Designing an antibody against NADPH-dependent 7-cyano-7-deazaguanine reductase

The target reductase, from the Bacteroidota/Chlorobiota group: MDLKSNIVDPYIGQTAEGKKIEFESTDSIEKGELKVFKFNSINQYIKIHTKEFIAVCPFSGLPDVAKIKIEYYPEGKVALELKSLKYYLISFKNVGIYQEEVTKRIHNDLKEILKTKKIRITSKYNVRGGLYTTCIEGKL

The starting antibody Fv: VH: EVQLVESGGGLVQPGGSLRLSCEASEITIDDYFMNWVRQAPGKGLEWVSIILSASLINYADSVKGRFTISRDNSKNTMYLQMNSLRAEDTAVYYCARETSNFSFEFWGQGTLVTVSS VL: QSVLTQPPSVSAAPGQKVTISCSGSSSNIGSYGVSWYQQLPGTAPKLLIYDNNKRPSGIPDRFSGSKSGTSATLGITGLQTGDEADYYCGTDESGKNIFVFGGGTKLTVL

This is the structural model for those sequences.
Amino acid sequence: MDLKSNIVDPYIGQTAEGKKIEFESTDSIEKGELKVFKFNSINQYIKIHTKEFIAVCPFSGLPDVAKIKIEYYPEGKVALELKSLKYYLISFKNVGIYQEEVTKRIHNDLKEILKTKKIRITSKYNVRGGLYTTCIEGKL
Amino acid sequence: EVQLVESGGGLVQPGGSLRLSCEASEITIDDYFMNWVRQAPGKGLEWVSIILSASLINYADSVKGRFTISRDNSKNTMYLQMNSLRAEDTAVYYCARETSNFSFEFWGQGTLVTVSS
Amino acid sequence: QSVLTQPPSVSAAPGQKVTISCSGSSSNIGSYGVSWYQQLPGTAPKLLIYDNNKRPSGIPDRFSGSKSGTSATLGITGLQTGDEADYYCGTDESGKNIFVFGGGTKLTVL
Repeated sequence: MDLKSNIVDPYIGQTAEGKKIEFESTDSIEKGELKVFKFNSINQYIKIHTKEFIAVCPFSGLPDVAKIKIEYYPEGKVALELKSLKYYLISFKNVGIYQEEVTKRIHNDLKEILKTKKIRITSKYNVRGGLYTTCIEGKL
Repeated sequence: EVQLVESGGGLVQPGGSLRLSCEASEITIDDYFMNWVRQAPGKGLEWVSIILSASLINYADSVKGRFTISRDNSKNTMYLQMNSLRAEDTAVYYCARETSNFSFEFWGQGTLVTVSS
Repeated sequence: QSVLTQPPSVSAAPGQKVTISCSGSSSNIGSYGVSWYQQLPGTAPKLLIYDNNKRPSGIPDRFSGSKSGTSATLGITGLQTGDEADYYCGTDESGKNIFVFGGGTKLTVL
């Protein structure tokens, strides 16, 4: 990867101190695990959160641990089946992906299957290099 | 005016296979729950299967493992692949599109499937 | 056997009123809106009532619906010979992505 081009592909293995970092591509994310059920209320505010999210930092090859919050209104007359959501989130465990892209990917995948524009994803990552990062995608 | 048209019915032997199609015109199937409902001769309505997307598919217990529902939104068409057919699968098969209130607003005219030696 | 129970038949004279019952449970009628379908001889079913008591465009107001607890009722007033048909109730099962119909009621107009 030529960093001078201002284009970084986070899914190509990168070196850390001269060693190749091994992680899976985003193709390993199991969007097909996501299931929904018919739900007859468009006005219910639904909030789901977990402290257990893990993915791999493509730069360092180390685990990135985050809290994920999912908020939506079920405008599409479906709601998330929570067991399938858990397996979907676990599928990120060995994937090399930056925290900003995690938040965008979860938002895109859930927006599609929930068929709603009123969905927001918040990720809060543990401190790295003295910095805490919060990423937010979507609105309610 | 008929806005959903089923096709692919016919006579088939037990253990055989058949694929039904439901083509919509003047209405879209995009983002709607689509269903198959069947009616054996002289009997009542029996719900068979539903699809919204890969994230929402289900079947009546009587057909699970033998029937597969699918859709192609670019062709405005829904399908029902029926395998391992039995005499009790003999029925008129209707496709139906749900309203946002979970009721069957649009129905096709049905296609007859006869499973007989 | 039908999950939703309807009487097998009802009858009344032209101009009269009839009701058709549909009994279910808390997991279906108790949780979801009930719809009613008319099936004239040799034709596909037609939506008459949705969401318990609402009529689609083109359905006259002599057709009415109601729900109480785990039971639903279709009412037809001013009976006409053209109302002679089979009538089905239907609704979802909670959390299962399964739809269920009643066994059907044959209406005879004498």

The site centres on the target strand V36, F37 and K38, with L34, N40, K77, V78, I113 and K115 around it. Target K38 starts out in salt bridges with heavy-chain E98 and light-chain D92. Residues are numbered sequentially along each chain, not by an antibody scheme.

All structures and binding outcomes here are computed, not measured. Each mutant is made from the reference, the best design so far, and compared with it.

Problem 1. Is predicted binding lost with heavy-chain A to P at position 54 and light-chain D to Y at position 92?

Solution. Yes, it declines sharply. The mutant cannot be placed reliably on the target. Heavy-chain A54 had a backbone hydrogen bond to target K35, and light-chain D92 paired with target K38. Losing that charge is a plausible cause, though the mutations are not separated.

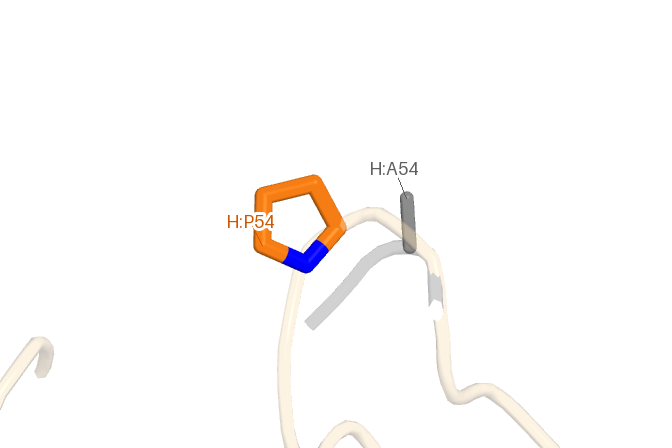
Heavy-chain A to P at position 54, overlaid on the reference pose, with the old side chain gray and the new orange; target residues, blue elsewhere, are too distant to appear. The close-ups each come from a single predicted structure, whose polar contacts are dashed; the description keeps to bonds found in a majority of the models.

Problem 2. Is a mutant with heavy-chain S to Y at position 55, plus light-chain Y to G at 32, E to Q at 93 and I to T at 98, a stronger binder than the reference?

Solution. Yes, it is predicted stronger, and becomes the reference. Heavy-chain Y55 keeps the backbone bond with target V36 and the contact with I113, and trades serine's hydrogen bond to L34 for packing against K31 and L34. That broader contact may outweigh the hydrogen bonds lost from light-chain Y32 and heavy-chain A54. None of the new light-chain residues steadily touches the target, although they could act indirectly.

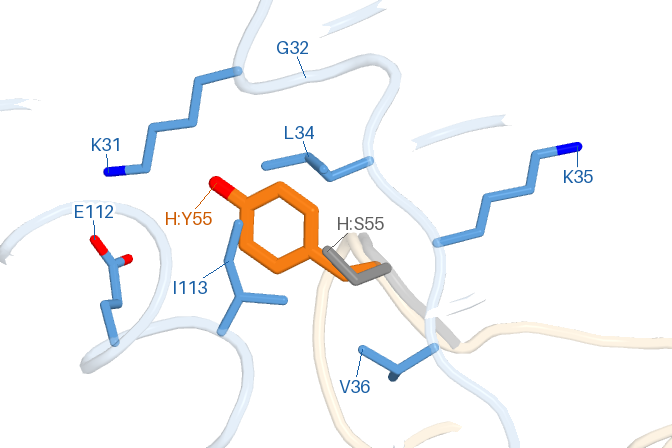
Heavy-chain S to Y at position 55, with target K31, L34, V36 and I113.

Problem 3. If built, would a mutant with heavy-chain A to P at position 54 and T to N at 99, plus light-chain G to K at 95, beat the reference?

Solution. Most likely, yes: predicted binding improves, and this becomes the reference. Light-chain K95 rests against target F37, which glycine only grazed, and its long aliphatic stem plausibly suits the ring. Neither heavy-chain position makes a lasting contact. Proline being tolerated here points to the light-chain mutation in Problem 1.

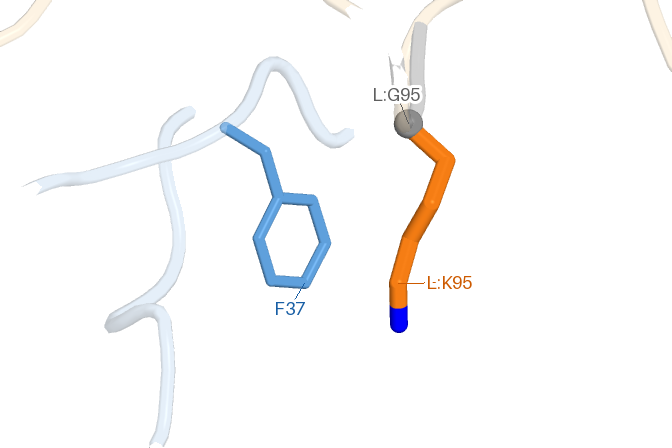
Light-chain G to K at position 95, with target F37.

Problem 4. Do heavy-chain D to I at position 30, F to L at 33 and L to A at 56, plus light-chain D to N at 92, improve binding?

Solution. No, a large regression is predicted, with no dependable pose. The mutations remove acids paired with target K115 and K38 and shrink side chains covering V36, F37, K38 and V78. Any of these losses could matter.

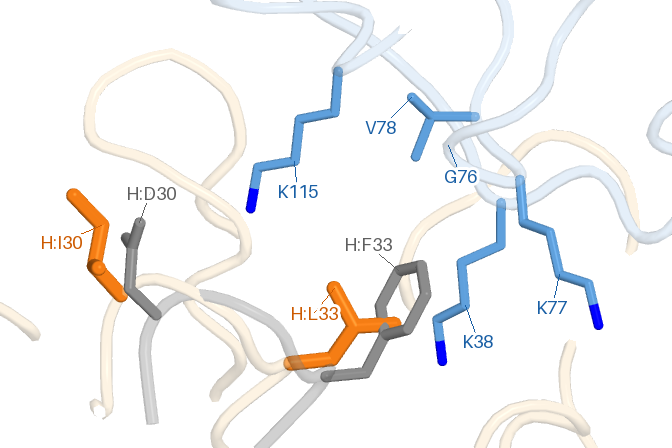
Heavy-chain F to L at position 33 and D to I at 30, with target K38, V78 and K115.

Problem 5. Is binding lost with heavy-chain F to Y at position 33, L to M at 56, E to Y at 98 and F to M at 102?

Solution. Yes, predicted binding falls steeply, and the pose is uncertain. All four original residues touched the target, three of them at K38. Losing a salt bridge and an aromatic neighbour probably leaves that lysine poorly accommodated.

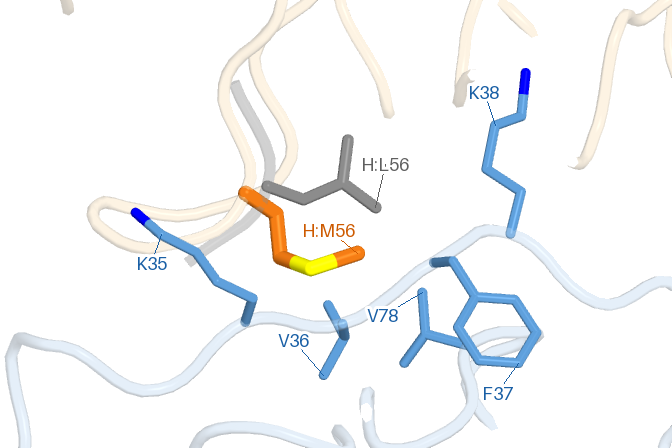
Heavy-chain L to M at position 56, overlaid on the reference pose, with target V36, F37 and K38.

Problem 6. Do heavy-chain D to K at position 30 and Y to S at 55, plus light-chain S to P at 94 and K to G at 95, make a stronger binder?

Solution. No, it is modelled as weaker. Packing on target K31, L34 and F37 recedes, and light-chain D92 loses its salt bridge to target K38. Heavy-chain K30 leaves target K115, as like charges might, though heavy-chain D31 takes over the pairing.

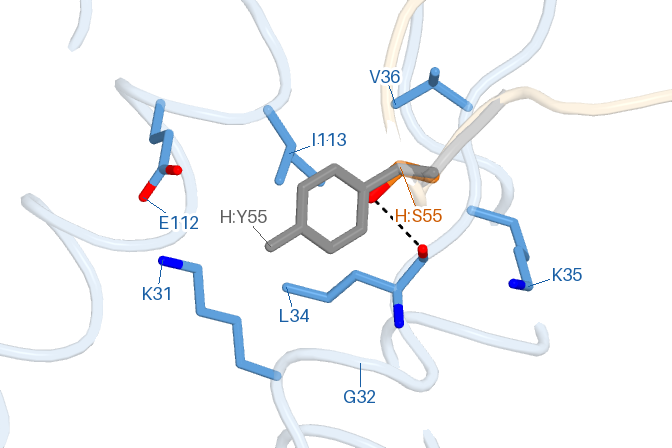
Heavy-chain Y to S at position 55, with target K31, L34 and I113.

Problem 7. Would a mutant built with light-chain D to Y at position 92 and S to Y at 94 outbind the reference?

Solution. Probably not; it is predicted to fall short. Light-chain Y94 reaches target F37, but target K38 loses a salt bridge and a backbone hydrogen bond, and light-chain Y92 only brushes it. Aromatic bulk seems a poor substitute for those polar contacts.

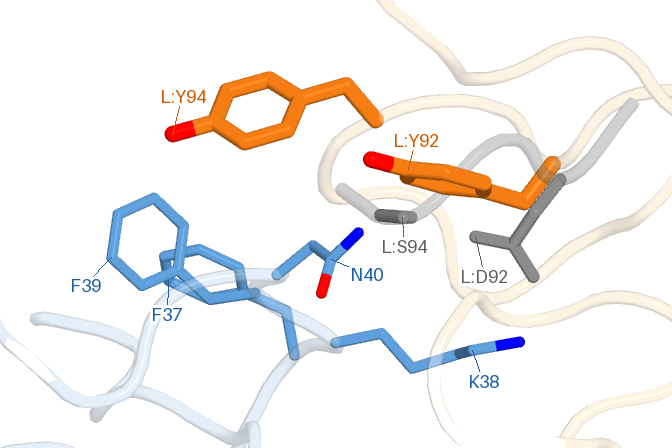
Light-chain D to Y at position 92 and S to Y at 94, with target F37, K38 and N40.

Problem 8. Do heavy-chain S to I at position 100 and N to L at 101 represent an improvement in binding?

Solution. No, the computed result is a regression. Hydrogen bonds to target K77 and N40 give way to glancing contacts, suggesting that this polar edge offers little to aliphatic side chains. Heavy-chain Y55 also loses its hold on target L34 and V36.

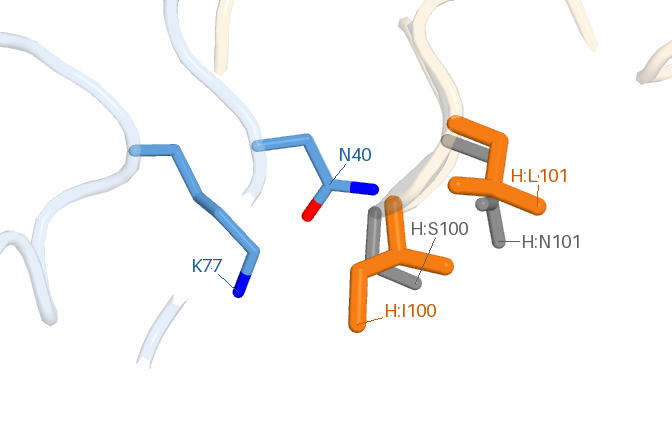
Heavy-chain S to I at position 100 and N to L at 101, with target N40 and K77.

Problem 9. Is binding lost with heavy-chain Y to S at position 55 and F to Y at 102, plus light-chain K to G at 95 and T to S at 98?

Solution. Yes, predicted binding declines. Heavy-chain Y102 keeps its packing and adds hydrogen bonds to the backbone of target F39, N40 and K77. These apparently fail to offset reduced packing on target K31, L34 and F37, so the new tyrosine's own value remains unknown.

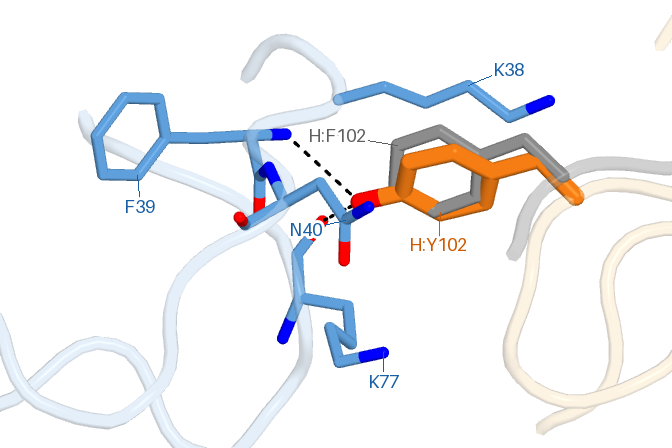
Heavy-chain F to Y at position 102, with target K38, F39, N40 and K77.

Problem 10. Is a mutant with heavy-chain D to E at position 30, I to W at 50 and L to M at 56 a stronger binder?

Solution. No, it is predicted far weaker, and no trustworthy complex emerges. Heavy-chain I50 lay against target K38, where tryptophan may be too large. The milder mutations, facing target K115, V36 and F37, could also contribute.

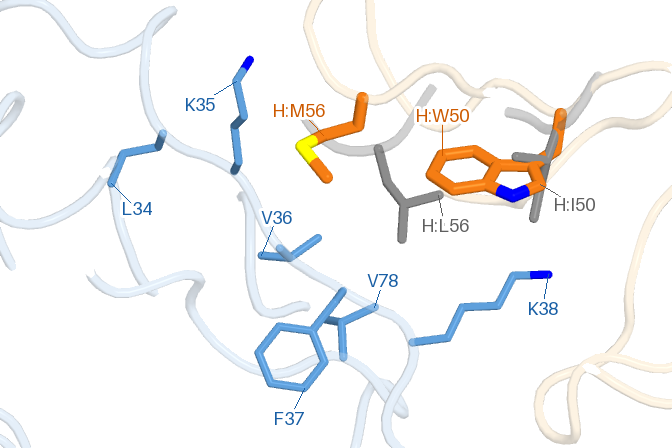
Heavy-chain I to W at position 50 and L to M at 56, with target V36, F37 and K38.

Problem 11. If built, would a mutant with heavy-chain S to Y at position 100 and light-chain N to V at 97 beat the reference?

Solution. Probably not; it is expected to fall far short. Light-chain N97 hydrogen-bonded to the backbone of target V36 and K38, which valine's side chain cannot do. Heavy-chain contacts with target L34, V36 and F37 also go. New contacts, from heavy-chain Y100 to target N40 and heavy-chain Y55 to target E112, apparently cannot compensate.

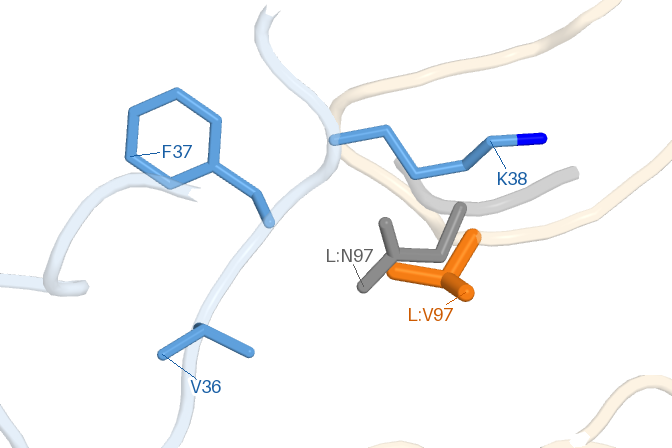
Light-chain N to V at position 97, with target V36, F37 and K38.

Problem 12. Do heavy-chain Y to D at position 55 and F to I at 102, plus light-chain S to T at 94, improve binding?

Solution. No, modelled binding regresses greatly, leaving no reliable pose. Two packing rings disappear, and aspartate would put a charge beside hydrophobic target L34 and I113. Threonine might also disturb the backbone bond to target K38.

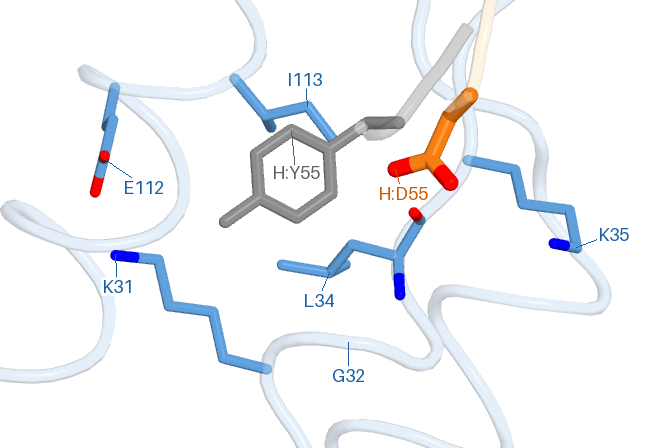
Heavy-chain Y to D at position 55, with target K31, L34, E112 and I113.

Problem 13. Is binding lost with heavy-chain Y to S at position 55, plus light-chain K to G at 95 and T to I at 98?

Solution. Yes, it is predicted to decline. All three mutations restore starting residues. Serine regains its hydrogen bond to target L34, but packing on K31, L34 and F37 fades, and light-chain S94 loses its backbone bond with target K38. The larger side chains at the first two positions again appear useful.

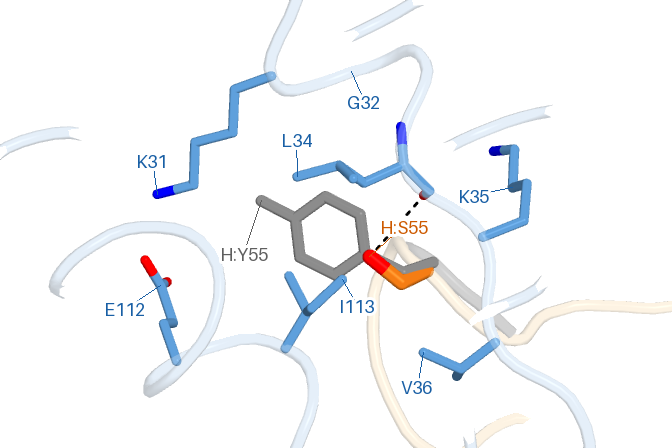
Heavy-chain Y to S at position 55, with target K31, L34, V36 and I113.

Problem 14. Do heavy-chain Y to S at position 55 and L to F at 56, plus light-chain K to G at 95, make a stronger binder?

Solution. No, it is computed to be much weaker. Heavy-chain F56 reaches target K38, but heavy-chain I50 and light-chain S94 lose touch with that lysine, and the backbone bond to target V36 disappears. The similar mutant in Problem 13 suffers less, suggesting that phenylalanine crowds the strand.

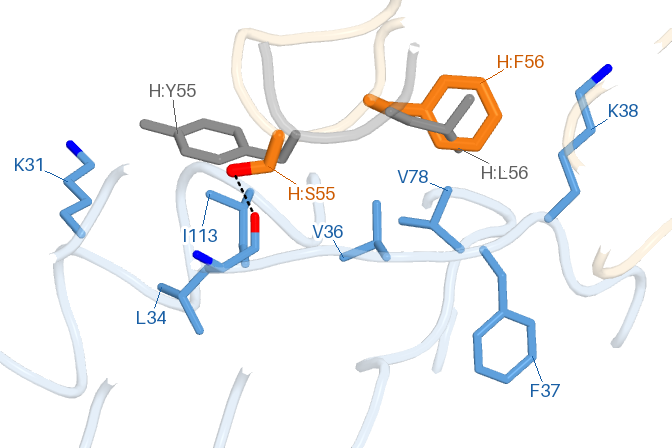
Heavy-chain Y to S at position 55 and L to F at 56, with target L34, V36, F37 and K38.

Problem 15. Would a mutant built with heavy-chain Y to F at position 55 and L to F at 56, plus light-chain N to W at 97, outbind the reference?

Solution. Probably not; the prediction puts it far behind, with its placement unresolved. Bulkier residues now face target V36 and F37, and the amide that bonded to the strand is gone. Crowding and lost hydrogen bonds are both plausible causes.

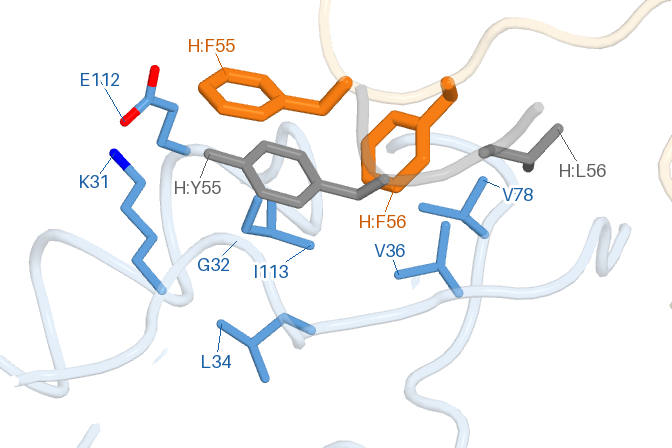
Heavy-chain Y to F at position 55 and L to F at 56, with target L34, V36 and I113.

Problem 16. Do heavy-chain L to P at position 56 and light-chain N to S at 97 represent an improvement in binding?

Solution. No, a severe regression is predicted, without a credible pose. Both original residues lay against target F37. Proline may distort the loop that pairs with target V36, while serine may be too short to reach the strand's backbone.

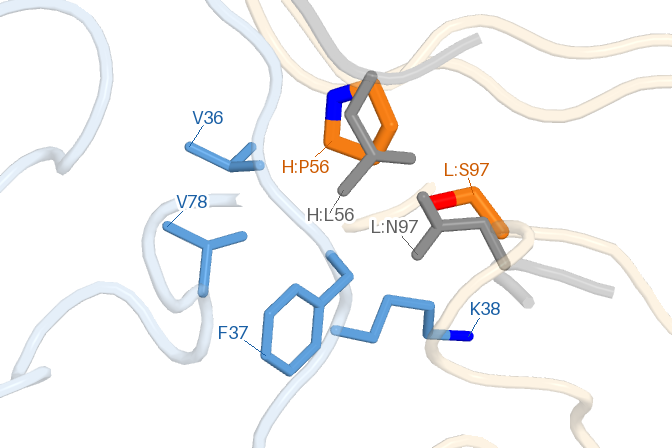
Heavy-chain L to P at position 56 and light-chain N to S at 97, with target V36, F37 and K38.

Problem 17. Is binding lost with heavy-chain I to F at position 29 and light-chain K to R at 95?

Solution. No, predicted binding is gained, and this becomes the reference. Arginine lies against target F37 as lysine did, and its flat guanidinium group may suit the ring better. Heavy-chain F29 makes no steady target contact but could reshape its loop, since the salt bridge to target K115 passes from heavy-chain D30 to D31. The contacts do not settle which mutation helps.

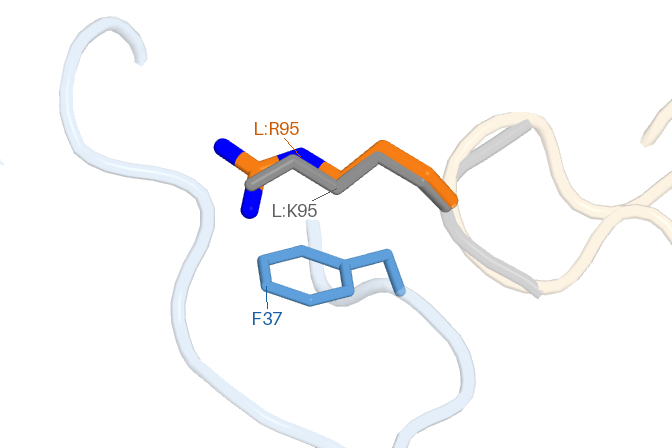
Light-chain K to R at position 95, with target F37.

This last mutant is the best overall, with a confidently modelled interface and far better predicted binding than the start. It carries heavy-chain F29, P54, Y55 and N99, and light-chain G32, Q93, R95 and T98.

Its sequence: VH: EVQLVESGGGLVQPGGSLRLSCEASEITFDDYFMNWVRQAPGKGLEWVSIILSPYLINYADSVKGRFTISRDNSKNTMYLQMNSLRAEDTAVYYCARENSNFSFEFWGQGTLVTVSS VL: QSVLTQPPSVSAAPGQKVTISCSGSSSNIGSGGVSWYQQLPGTAPKLLIYDNNKRPSGIPDRFSGSKSGTSATLGITGLQTGDEADYYCGTDQSRKNTFVFGGGTKLTVL

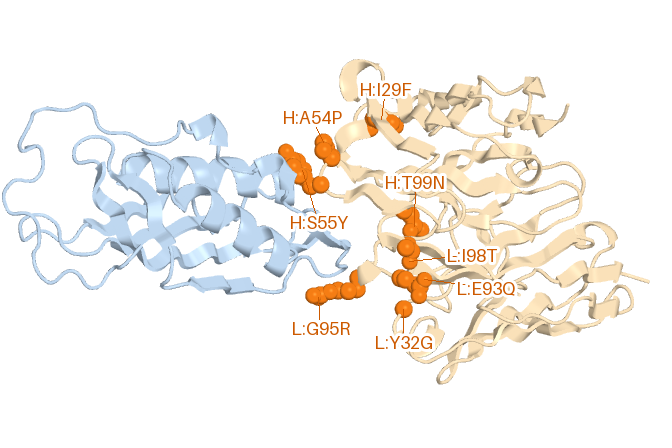
The final complex, with the target pale blue, the binder pale orange and side chains that differ from the start as orange spheres.

The predictions favor a binder that surrounds target K38 with charge and packing together: acids at heavy-chain 98 and light-chain 92, aromatic rings at heavy-chain 33 and 102, and isoleucine at heavy-chain 50. Along the target strand from V36 to K38, they favor hydrogen bonds from light-chain N97 and from the backbones of light-chain 94 and heavy-chain 55, with leucine at heavy-chain 56 fitted alongside.

Around that core, they favor tyrosine at heavy-chain 55 over target K31, L34 and I113, a long basic side chain at light-chain 95 against target F37, and an acid at heavy-chain 30 or 31 for target K115. Small polar residues at heavy-chain 100 and 101 appear to suit target K77 and N40.

Because every mutant combines mutations, these preferences are inferences. On that footing, the predictions argue against removing the acids around target K38, adding bulk at heavy-chain 50, or replacing heavy-chain L56 or light-chain N97.